# Substitutions in a minibinder against a DUF1870 domain-containing protein

The target, a DUF1870 domain-containing protein: MIPCQLEAARRLLFFSQPEAAAMISGTSEQAWRRWEAGNRAVPSDVEKKIGGLLEWRQAAIDAVVKQISTAHDGASIALIWYESLDDWATLDGRDPALWRPQQSVCAALVAEFFGRLRLVPFDGPGYAEWRGKRRDSETLRGNWAATVNRK

The starting minibinder, of 80 residues: MKLTVTLTYKKKDYYSPEFLKAIFGAEFGGKPSLEIEEGEEEVKVRVTLDIPDEQAPTKEDLEEIKETFSLLGIKFEVEQ

Modelled complex:
């Protein structure tokens, strides 16, 4: 891939250059900047990881579109907005490298379905109180998000 | 504990192995192994997870997760 494609993909995935260096290539920010500037060729393993994240992003968008299309009338559609990596990482089994791509998925869906779906900022203390002793999971978080702003 | 789940979905609604692993990790916290059988119109995926006993889902958890997968067009069946 050429430098401008790397920059476009990074920006689309919502990574800053330091974040992309840490989470995608495992290198210094300066190494990443040199690839985007065209001073070094983009490594094939970096290109492969970017491609995988772009595919993941599209699959996640398609999955939510499917959920919207199979939901009956009156179903609440809410996506959780994880403002920080720390909030994202409170659920066991999450990949830190998917935090920014997950935000990018949310942004794409808000743009496409404006007025039909809403973002719910993650509220760790509020979710913990609502959850009580129930097992934490992505499904349970989605159930919580659906209840936010109903009363 | 050992959890085995069979997923069935329409081939046109393709889900990559990486995506399936990510959503299972987010639901169950384990490292799933996948066995994929592609038919002509449907894909069947057998997912196997080792889950710490203290993280084991209840029957109610599994029913809620089953509904989540149903919204994706995925039939979710726990094997006995």
């Amino acid at each position: 891939m050429i430098p401008c494609q790397l920059e476009a993909a990074r920006r689309l995935l919502f990574f800053s250059q330091p974040e992309a260096a840490a989470m995608i290539s495992g290198t210094s920010e300066q190494a990443w900047r040199r690839w985007e500037a065209g001073n070094r060729a983009v490594p094939s393993d970096v290109e492969k990881k970017i491609g995988g994240l772009l595919e993941w992003r599209q699959a996640a968008i398609d999955a939510v579109v499917k959920q919207i299309s199979t939901a009956h009338d009156g179903a609440s559609i809410a996506l959780i907005w994880y403002e920080s990596l720390d909030d994202w990482a409170t659920l066991d089994g999450r990949d830190p490298a998917l935090w920014r791509p997950q935000q990018s998925v949310c942004a794409a869906l808000v743009a496409e379905f404006f007025g039909r779906l809403r973002l719910v900022p993650f509220d760790g203390p509020g979710y913990a109180e609502w959850r009580g002793k129930r097992r934490d999971s992505e499904t349970l978080r989605g159930n919580w998000a659906a209840t936010v702003n109903r009363k | 504990m050992k959890l085995t789940v069979t997923l069935t979905y329409k081939k046109k609604d393709y889900y990559s192995p990486e995506f399936l692993k990510a959503i299972f990790g987010a639901e169950f916290g384990g490292k799933p192994s996948l066995e994929i059988e592609e038919g002509e119109e449907e894909v069947k995926v057998r997912v196997t997870l080792d889950i710490p006993d203290e993280q084991a889902p209840t029957k109610e958890d599994l029913e809620e997760i089953k509904e989540t997968f149903s919204l994706l067009g995925i039939k979710f069946e726990v094997e006995q």

The site has two main patches. Along one target helix, binder Phe19 rests against Ala59 and Ala60, binder Leu72 against Ala63 and Gln67, and binder Asp13 pairs with Lys66. The other patch, from target Arg134 to Thr139, meets both binder helices.

All structures and outcomes are computed, and none has experimental confirmation. Each variant carries substitutions in the best binder so far, called the reference, and is compared with it.

## Proline 57 to aspartate and leucine 71 to aspartate

Swap in Asp57 and Asp71 and predicted binding ends up far weaker. Binder loop residue Pro57 grazes target Arg135, while Leu71, on helix 2, skims target Lys66, Gln67 and Thr70. The variant cannot be placed reliably. Such light contacts explain little, although aspartate may loosen the loop or destabilize the helix.

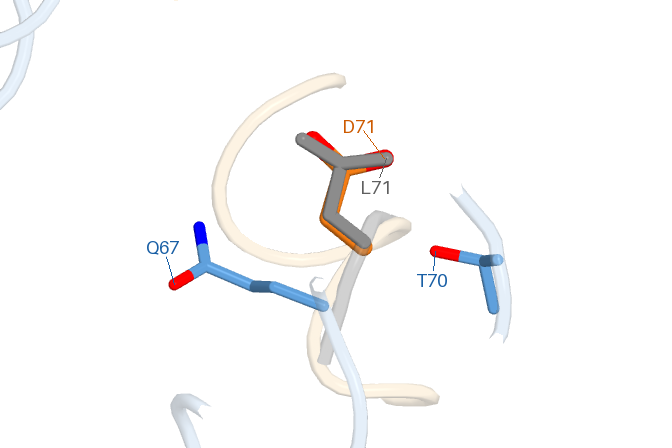
Leucine 71 to aspartate, with the old side chain gray, the new one orange, and target Gln67 and Thr70 blue. Throughout, dashed lines are the polar contacts of just the one model drawn; a bond that most other predictions lack is treated as absent in the text.

## Aspartate 61 to tyrosine and isoleucine 65 to threonine

After Tyr61 and Thr65 enter helix 2, modelled affinity is much lower. In the reference, Asp61 brushes target Arg135 and Ile65 lies against target Thr139. The variant's binding mode is uncertain; added bulk or lost hydrophobic packing could be responsible.

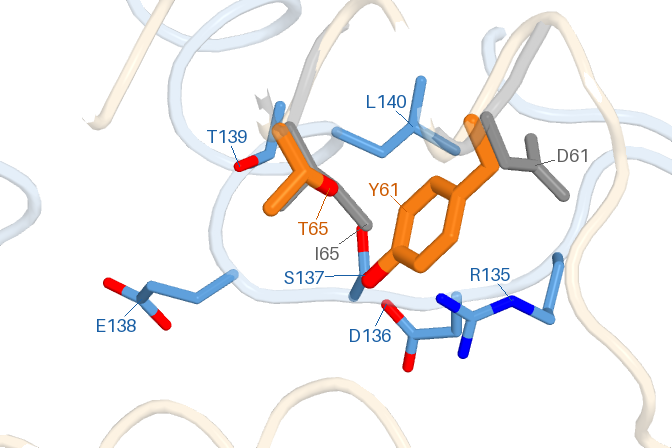
Aspartate 61 to tyrosine and isoleucine 65 to threonine, overlaid on the earlier pose, with target Arg135 to Leu140.

## Threonine 68 to glutamate and leucine 71 to glutamate

The Glu68/Glu71 variant's predicted affinity falls sharply. Reference Thr68, on helix 2, hydrogen-bonds to target Thr139. No dependable complex emerges, but a long, charged side chain may fit this close contact poorly, and replacing Leu71 may also contribute.

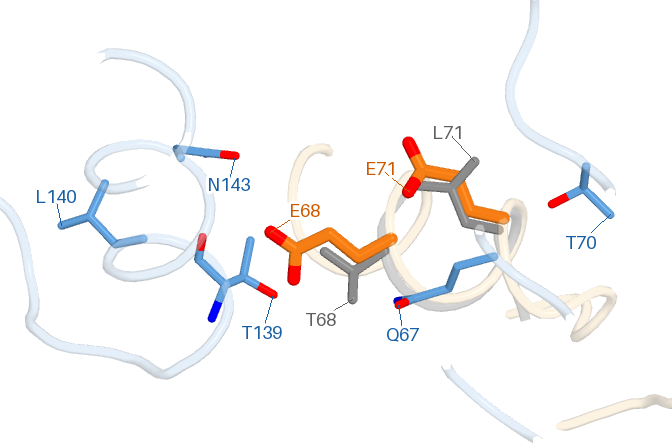
Threonine 68 and leucine 71 to glutamate, overlaid on the earlier pose, with target Gln67, Thr70 and Thr139.

## Alanine 22 to leucine and glutamate 64 to threonine

With Leu22 and Thr64, the binder is expected to be far weaker. In the reference, Ala22 on helix 1 just reaches target Trp56 and Leu98, and Glu64 on helix 2 forms a salt bridge with target Arg134. The variant's position is unresolved, but short, neutral threonine cannot supply that bridge.

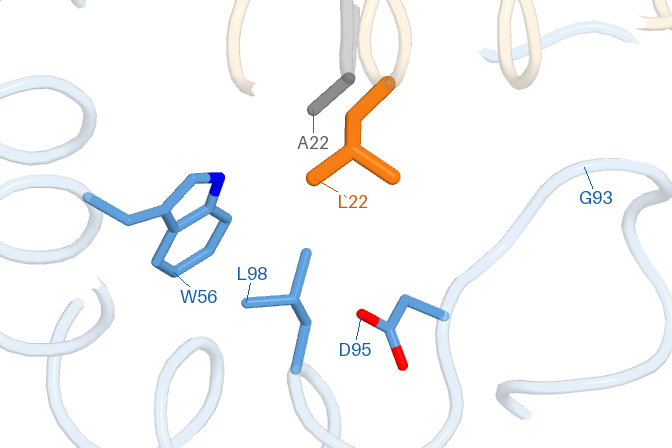
Alanine 22 to leucine, with target Trp56 and Leu98.

## Alanine 26 to leucine and glutamate 27 to tyrosine

After Leu26 and Tyr27 enter helix 1, computed affinity is far lower. Reference Ala26 nestles against target Glu138, their backbones hydrogen-bonded. Binder Glu27 hydrogen-bonds to the side chain and backbone of target Thr139 and, through its own backbone, to target Arg135. Bulkier residues plausibly disrupt this close approach, although no trustworthy structure shows how.

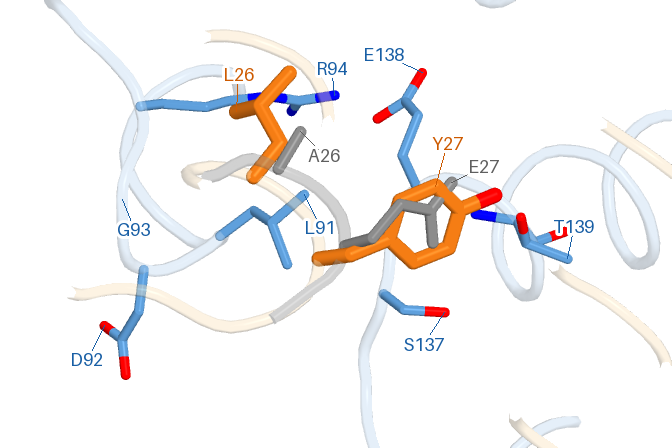
Alanine 26 to leucine and glutamate 27 to tyrosine, overlaid on the earlier pose, with target Glu138 and Thr139.

## Glycine 29 to arginine and glycine 73 to aspartate

The Arg29/Asp73 variant's modelled affinity drops steeply. Binder Gly29 and Gly73 only graze target Asp92 and Lys66, respectively, and the variant lacks a credible placement, so contacts offer no explanation. One or both loops may need backbone angles that glycine adopts most easily.

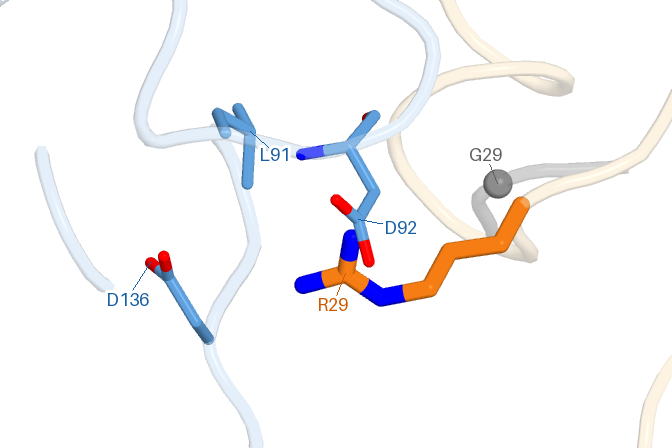
Glycine 29 to arginine, overlaid on the earlier pose, with target Leu91, Asp92 and Asp136.

## Glutamate 27 to leucine and alanine 56 to glutamate

Swap in Leu27 and Glu56 and predicted binding becomes much weaker. The complex is uncertain, but leucine's side chain cannot reproduce the hydrogen bonding of Glu27 to target Thr139. Binder loop residue Ala56 has only marginal contact with target Arg135, and its share of the loss is unknown.

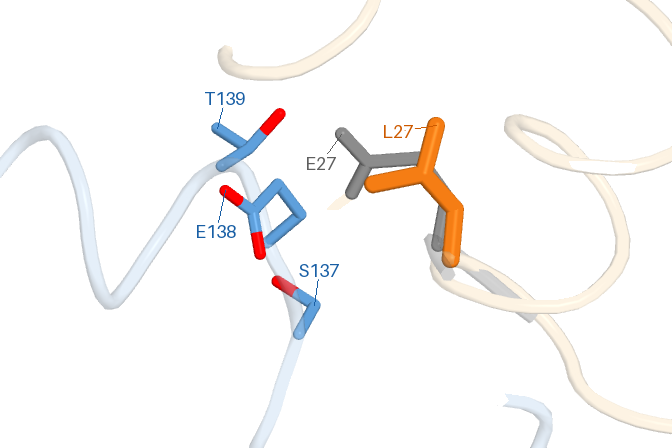
Glutamate 27 to leucine, overlaid on the earlier pose, with target Ser137, Glu138 and Thr139.

## Glutamate 64 to histidine and leucine 71 to lysine

After the change to His64 and Lys71, expected affinity is much lower. Histidine removes the acidic partner of target Arg134, while lysine could bring positive charge near target Lys66. Without a reliable complex, both explanations remain inferences.

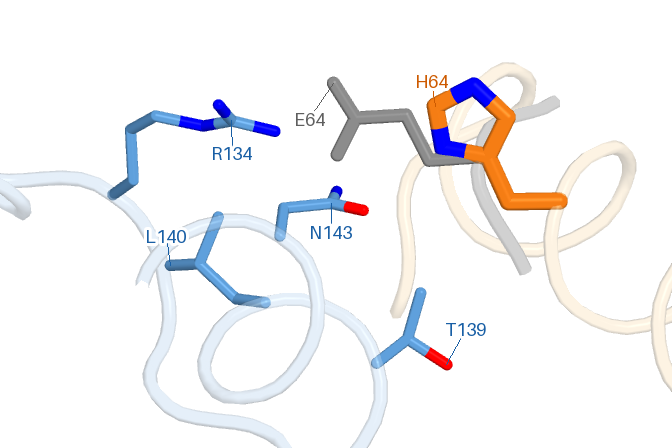
Glutamate 64 to histidine, with target Arg134 and Thr139.

## Alanine 22 to phenylalanine and leucine 71 to isoleucine

The Phe22/Ile71 variant's predicted affinity decreases. Phe22 settles against target Trp56, Trp88 and Leu98, and Ile71 against target Lys66 and Gln67. Target Lys66 trades its salt bridge with binder Asp13 for a hydrogen bond with binder Tyr15, and binder Glu27 and Ile65 lose packing on target Glu138 and Thr139, respectively. Closer local packing may come at the cost of the wider fit.

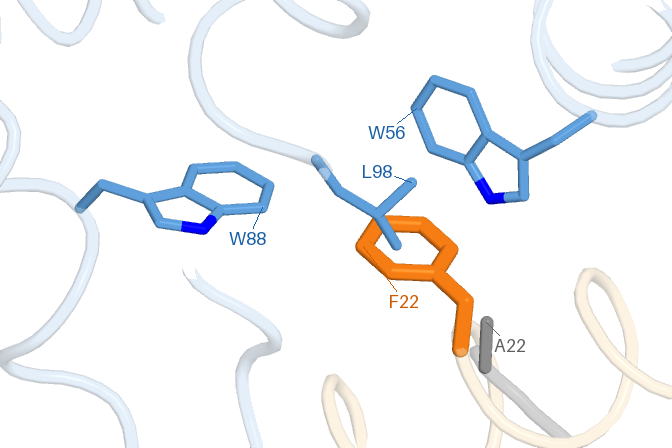
Alanine 22 to phenylalanine, with target Trp56, Trp88 and Leu98.

## Glutamate 27 to leucine and threonine 68 to glutamate

With Leu27 and Glu68, the binder is modelled as far weaker. Both side chains that hydrogen-bond to target Thr139 are replaced, and no convincing complex results. Each substitution has already accompanied a large loss in another pairing, which suggests that these contacts matter without isolating either.

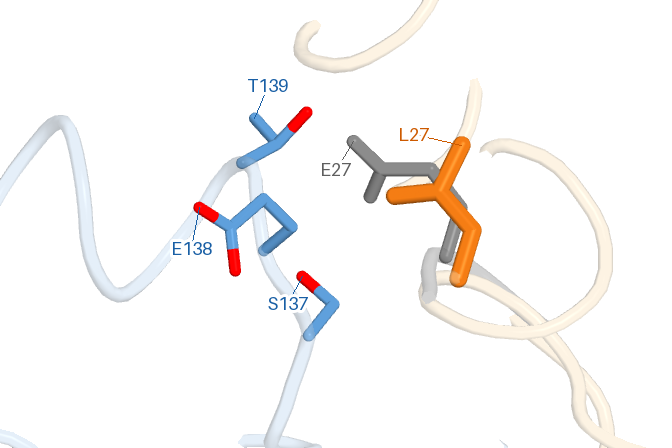
Glutamate 27 to leucine, overlaid on the earlier pose, with target Ser137, Glu138 and Thr139.

## Glutamate 18 to arginine and glycine 25 to alanine

After Arg18 and Ala25 enter helix 1, predicted affinity is higher, and this variant becomes the reference. Glu18 has no persistent target contact, whereas Arg18 lightly touches target Gly52, Leu53, Trp56, Asp95 and Leu98. Ala25, like glycine, skims target Asp92 and Gly93. Arginine may suit the nearby negative charge and alanine may stabilize the helix, but their contributions cannot be separated.

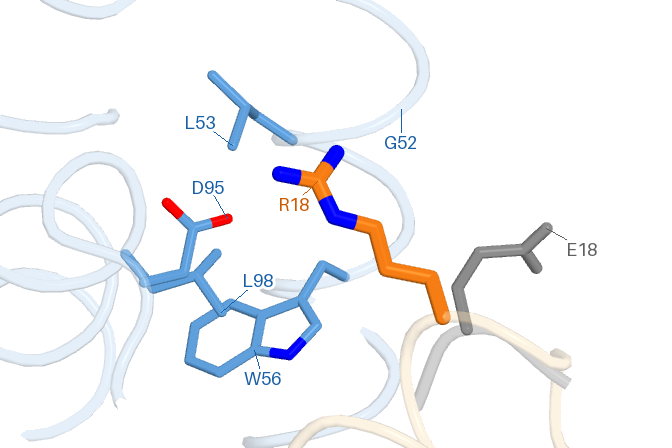
Glutamate 18 to arginine, with target Gly52, Leu53, Trp56, Asp95 and Leu98.

## Valine 47 to alanine and leucine 72 to glutamate

The Ala47/Glu72 variant's computed affinity decreases greatly. Reference Leu72, on helix 2, rests against target Ala63 and Gln67, while Val47, on strand 3, makes no lasting contact with the target. The variant's placement is doubtful. A carboxylate probably suits the methyl group of target Ala63 poorly, although shortening binder Val47 could also weaken the fold.

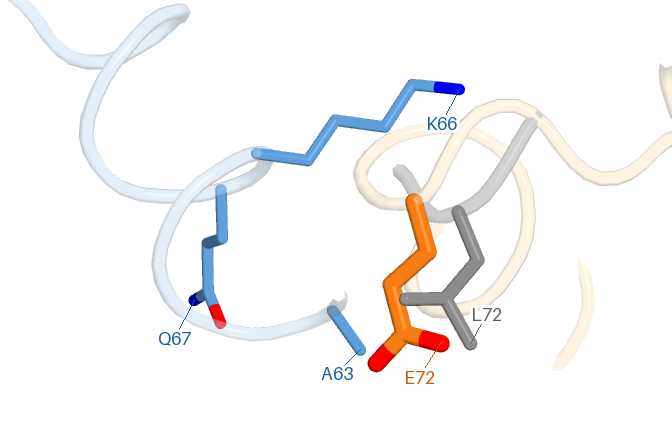
Leucine 72 to glutamate, with target Ala63, Lys66 and Gln67.

## Glycine 30 to valine and glutamine 55 to lysine

Swap in Val30 and Lys55, both in loops, and predicted binding ends up stronger, giving a new reference. Lys55 keeps the backbone hydrogen bond that Gln55 makes to target Arg135 and adds a salt bridge with target Asp92. Val30 gives up glycine's faint contact with target Asp92 and Gly93. Elsewhere, binder Arg18 gains a hydrogen bond to the backbone of target Gly52, and binder Ala25 closes on target Gly93. The new charge pair is a plausible source of the gain, though valine may contribute indirectly.

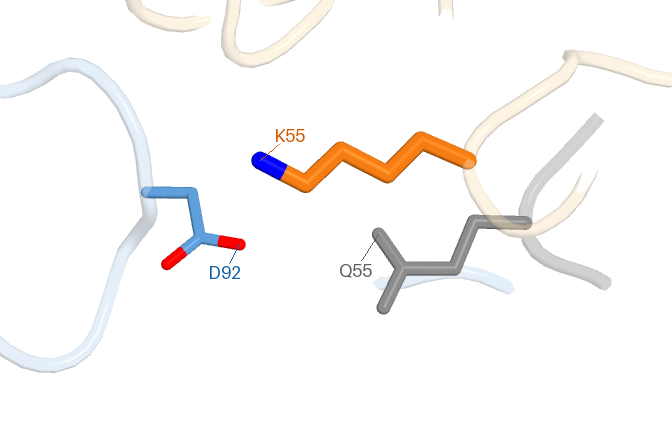
Glutamine 55 to lysine, with target Asp92.

## Aspartate 61 to glutamine and leucine 72 to glutamine

After the change to Gln61 and Gln72, modelled affinity is lower. Gln61 hydrogen-bonds to target Arg135, against which Asp61 lies in the reference. Gln72 retains leucine's packing with target Ala63 but not with Gln67. The backbone hydrogen bonds from binder Ala26 to target Glu138 and from binder Lys55 to target Arg135 also disappear. Although binder Phe19 now meets target Trp56, the losses appear to outweigh the additions.

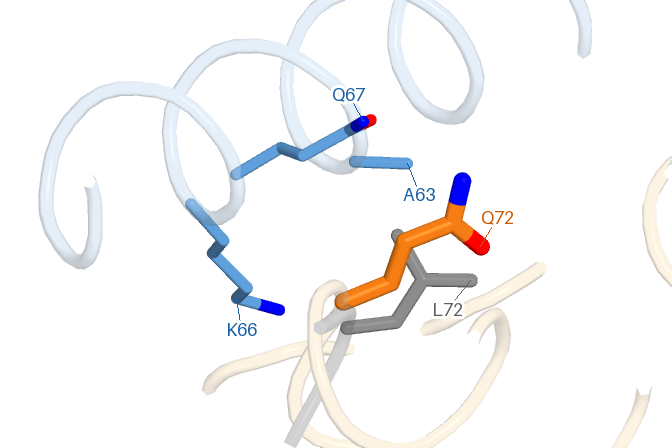
Leucine 72 to glutamine, with target Ala63, Lys66 and Gln67.

## Isoleucine 23 to leucine and threonine 68 to serine

The Leu23/Ser68 variant's predicted affinity increases, and it takes over as the reference. On helix 1, Leu23 just reaches target Glu138, whereas Ile23 has no consistent contact. Ser68 sits against target Thr139 without threonine's hydrogen bond. Binder Arg18 gains a salt bridge with target Glu55, while binder Ala26 loses its backbone hydrogen bond with target Glu138. These mixed changes do not clearly explain the gain, but they suggest that small size at position 68 matters more than the hydrogen bond.

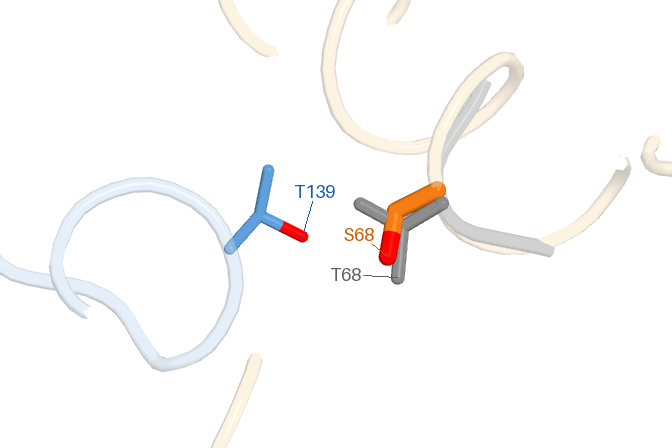
Threonine 68 to serine, with target Thr139.

## Threonine 48 to valine and leucine 72 to glutamate

With Val48 and Glu72, the binder is expected to be far weaker. Position 48, on strand 3, has no regular target contact before or after. Glu72 only brushes target Ala63, Lys66 and Gln67, giving up leucine's close packing, and a new contact between binder Ser16 and target Glu55 apparently does not compensate. Every polar replacement of Leu72 accompanies a loss, which points to a hydrophobic preference there.

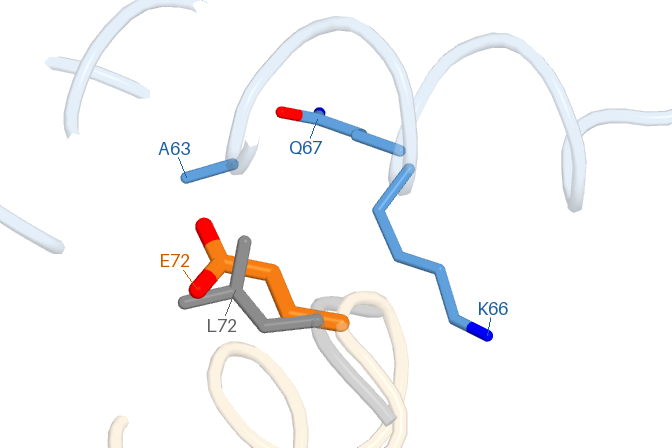
Leucine 72 to glutamate, with target Ala63, Lys66 and Gln67.

## The final design and what the predictions favor

The best design carries Arg18, Leu23, Ala25, Val30, Lys55 and Ser68. It is predicted to bind far more strongly than the starting minibinder, and its interface is modelled with confidence.

Its sequence: MKLTVTLTYKKKDYYSPRFLKALFAAEFGVKPSLEIEEGEEEVKVRVTLDIPDEKAPTKEDLEEIKESFSLLGIKFEVEQ

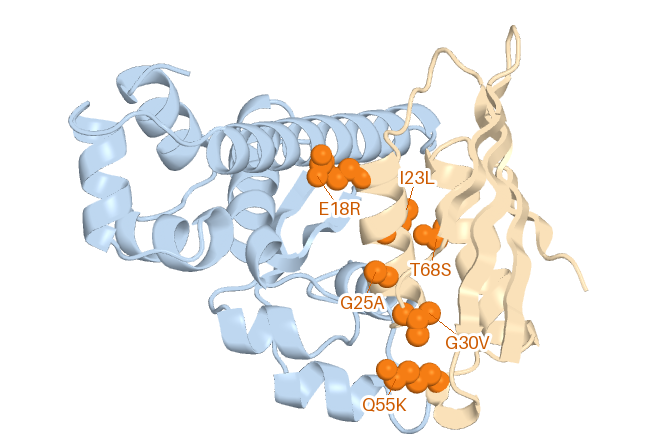
The final complex, with the target pale blue, the binder pale orange, and side chains that differ from the start as orange spheres.

Along the target helix, the predictions favor hydrophobic side chains flanked by complementary charges. Binder Phe19 covers target Trp56, Ala59, Ala60 and Ala63, binder Tyr15 also meets Ala63, and binder Leu72 lies against Ala63 and Gln67. At the edges, binder Arg18 pairs with target Glu55 and binder Asp13 with target Lys66. Positions 13, 15 and 19 are never varied, so their roles rest on modelled contacts alone.

Around target Thr139, the favored binder has a hydrogen-bonding glutamate at 27, a hydrophobic isoleucine at 65 and a small serine at 68, with a compact alanine at 26 beside target Glu138. Binder Pro57 and Asp61 rest against target Arg135, and a lysine at 55 complements target Asp92.

The predictions disfavor polar residues at binder position 72, charges at 71, glutamate at 68 and large hydrophobic groups at 22, 26 or 27. They also argue for keeping the loop glycines at 29 and 73, and Glu64, although its salt bridge is absent from the final interface. Because every variant combines two substitutions, each preference at a single position remains an inference.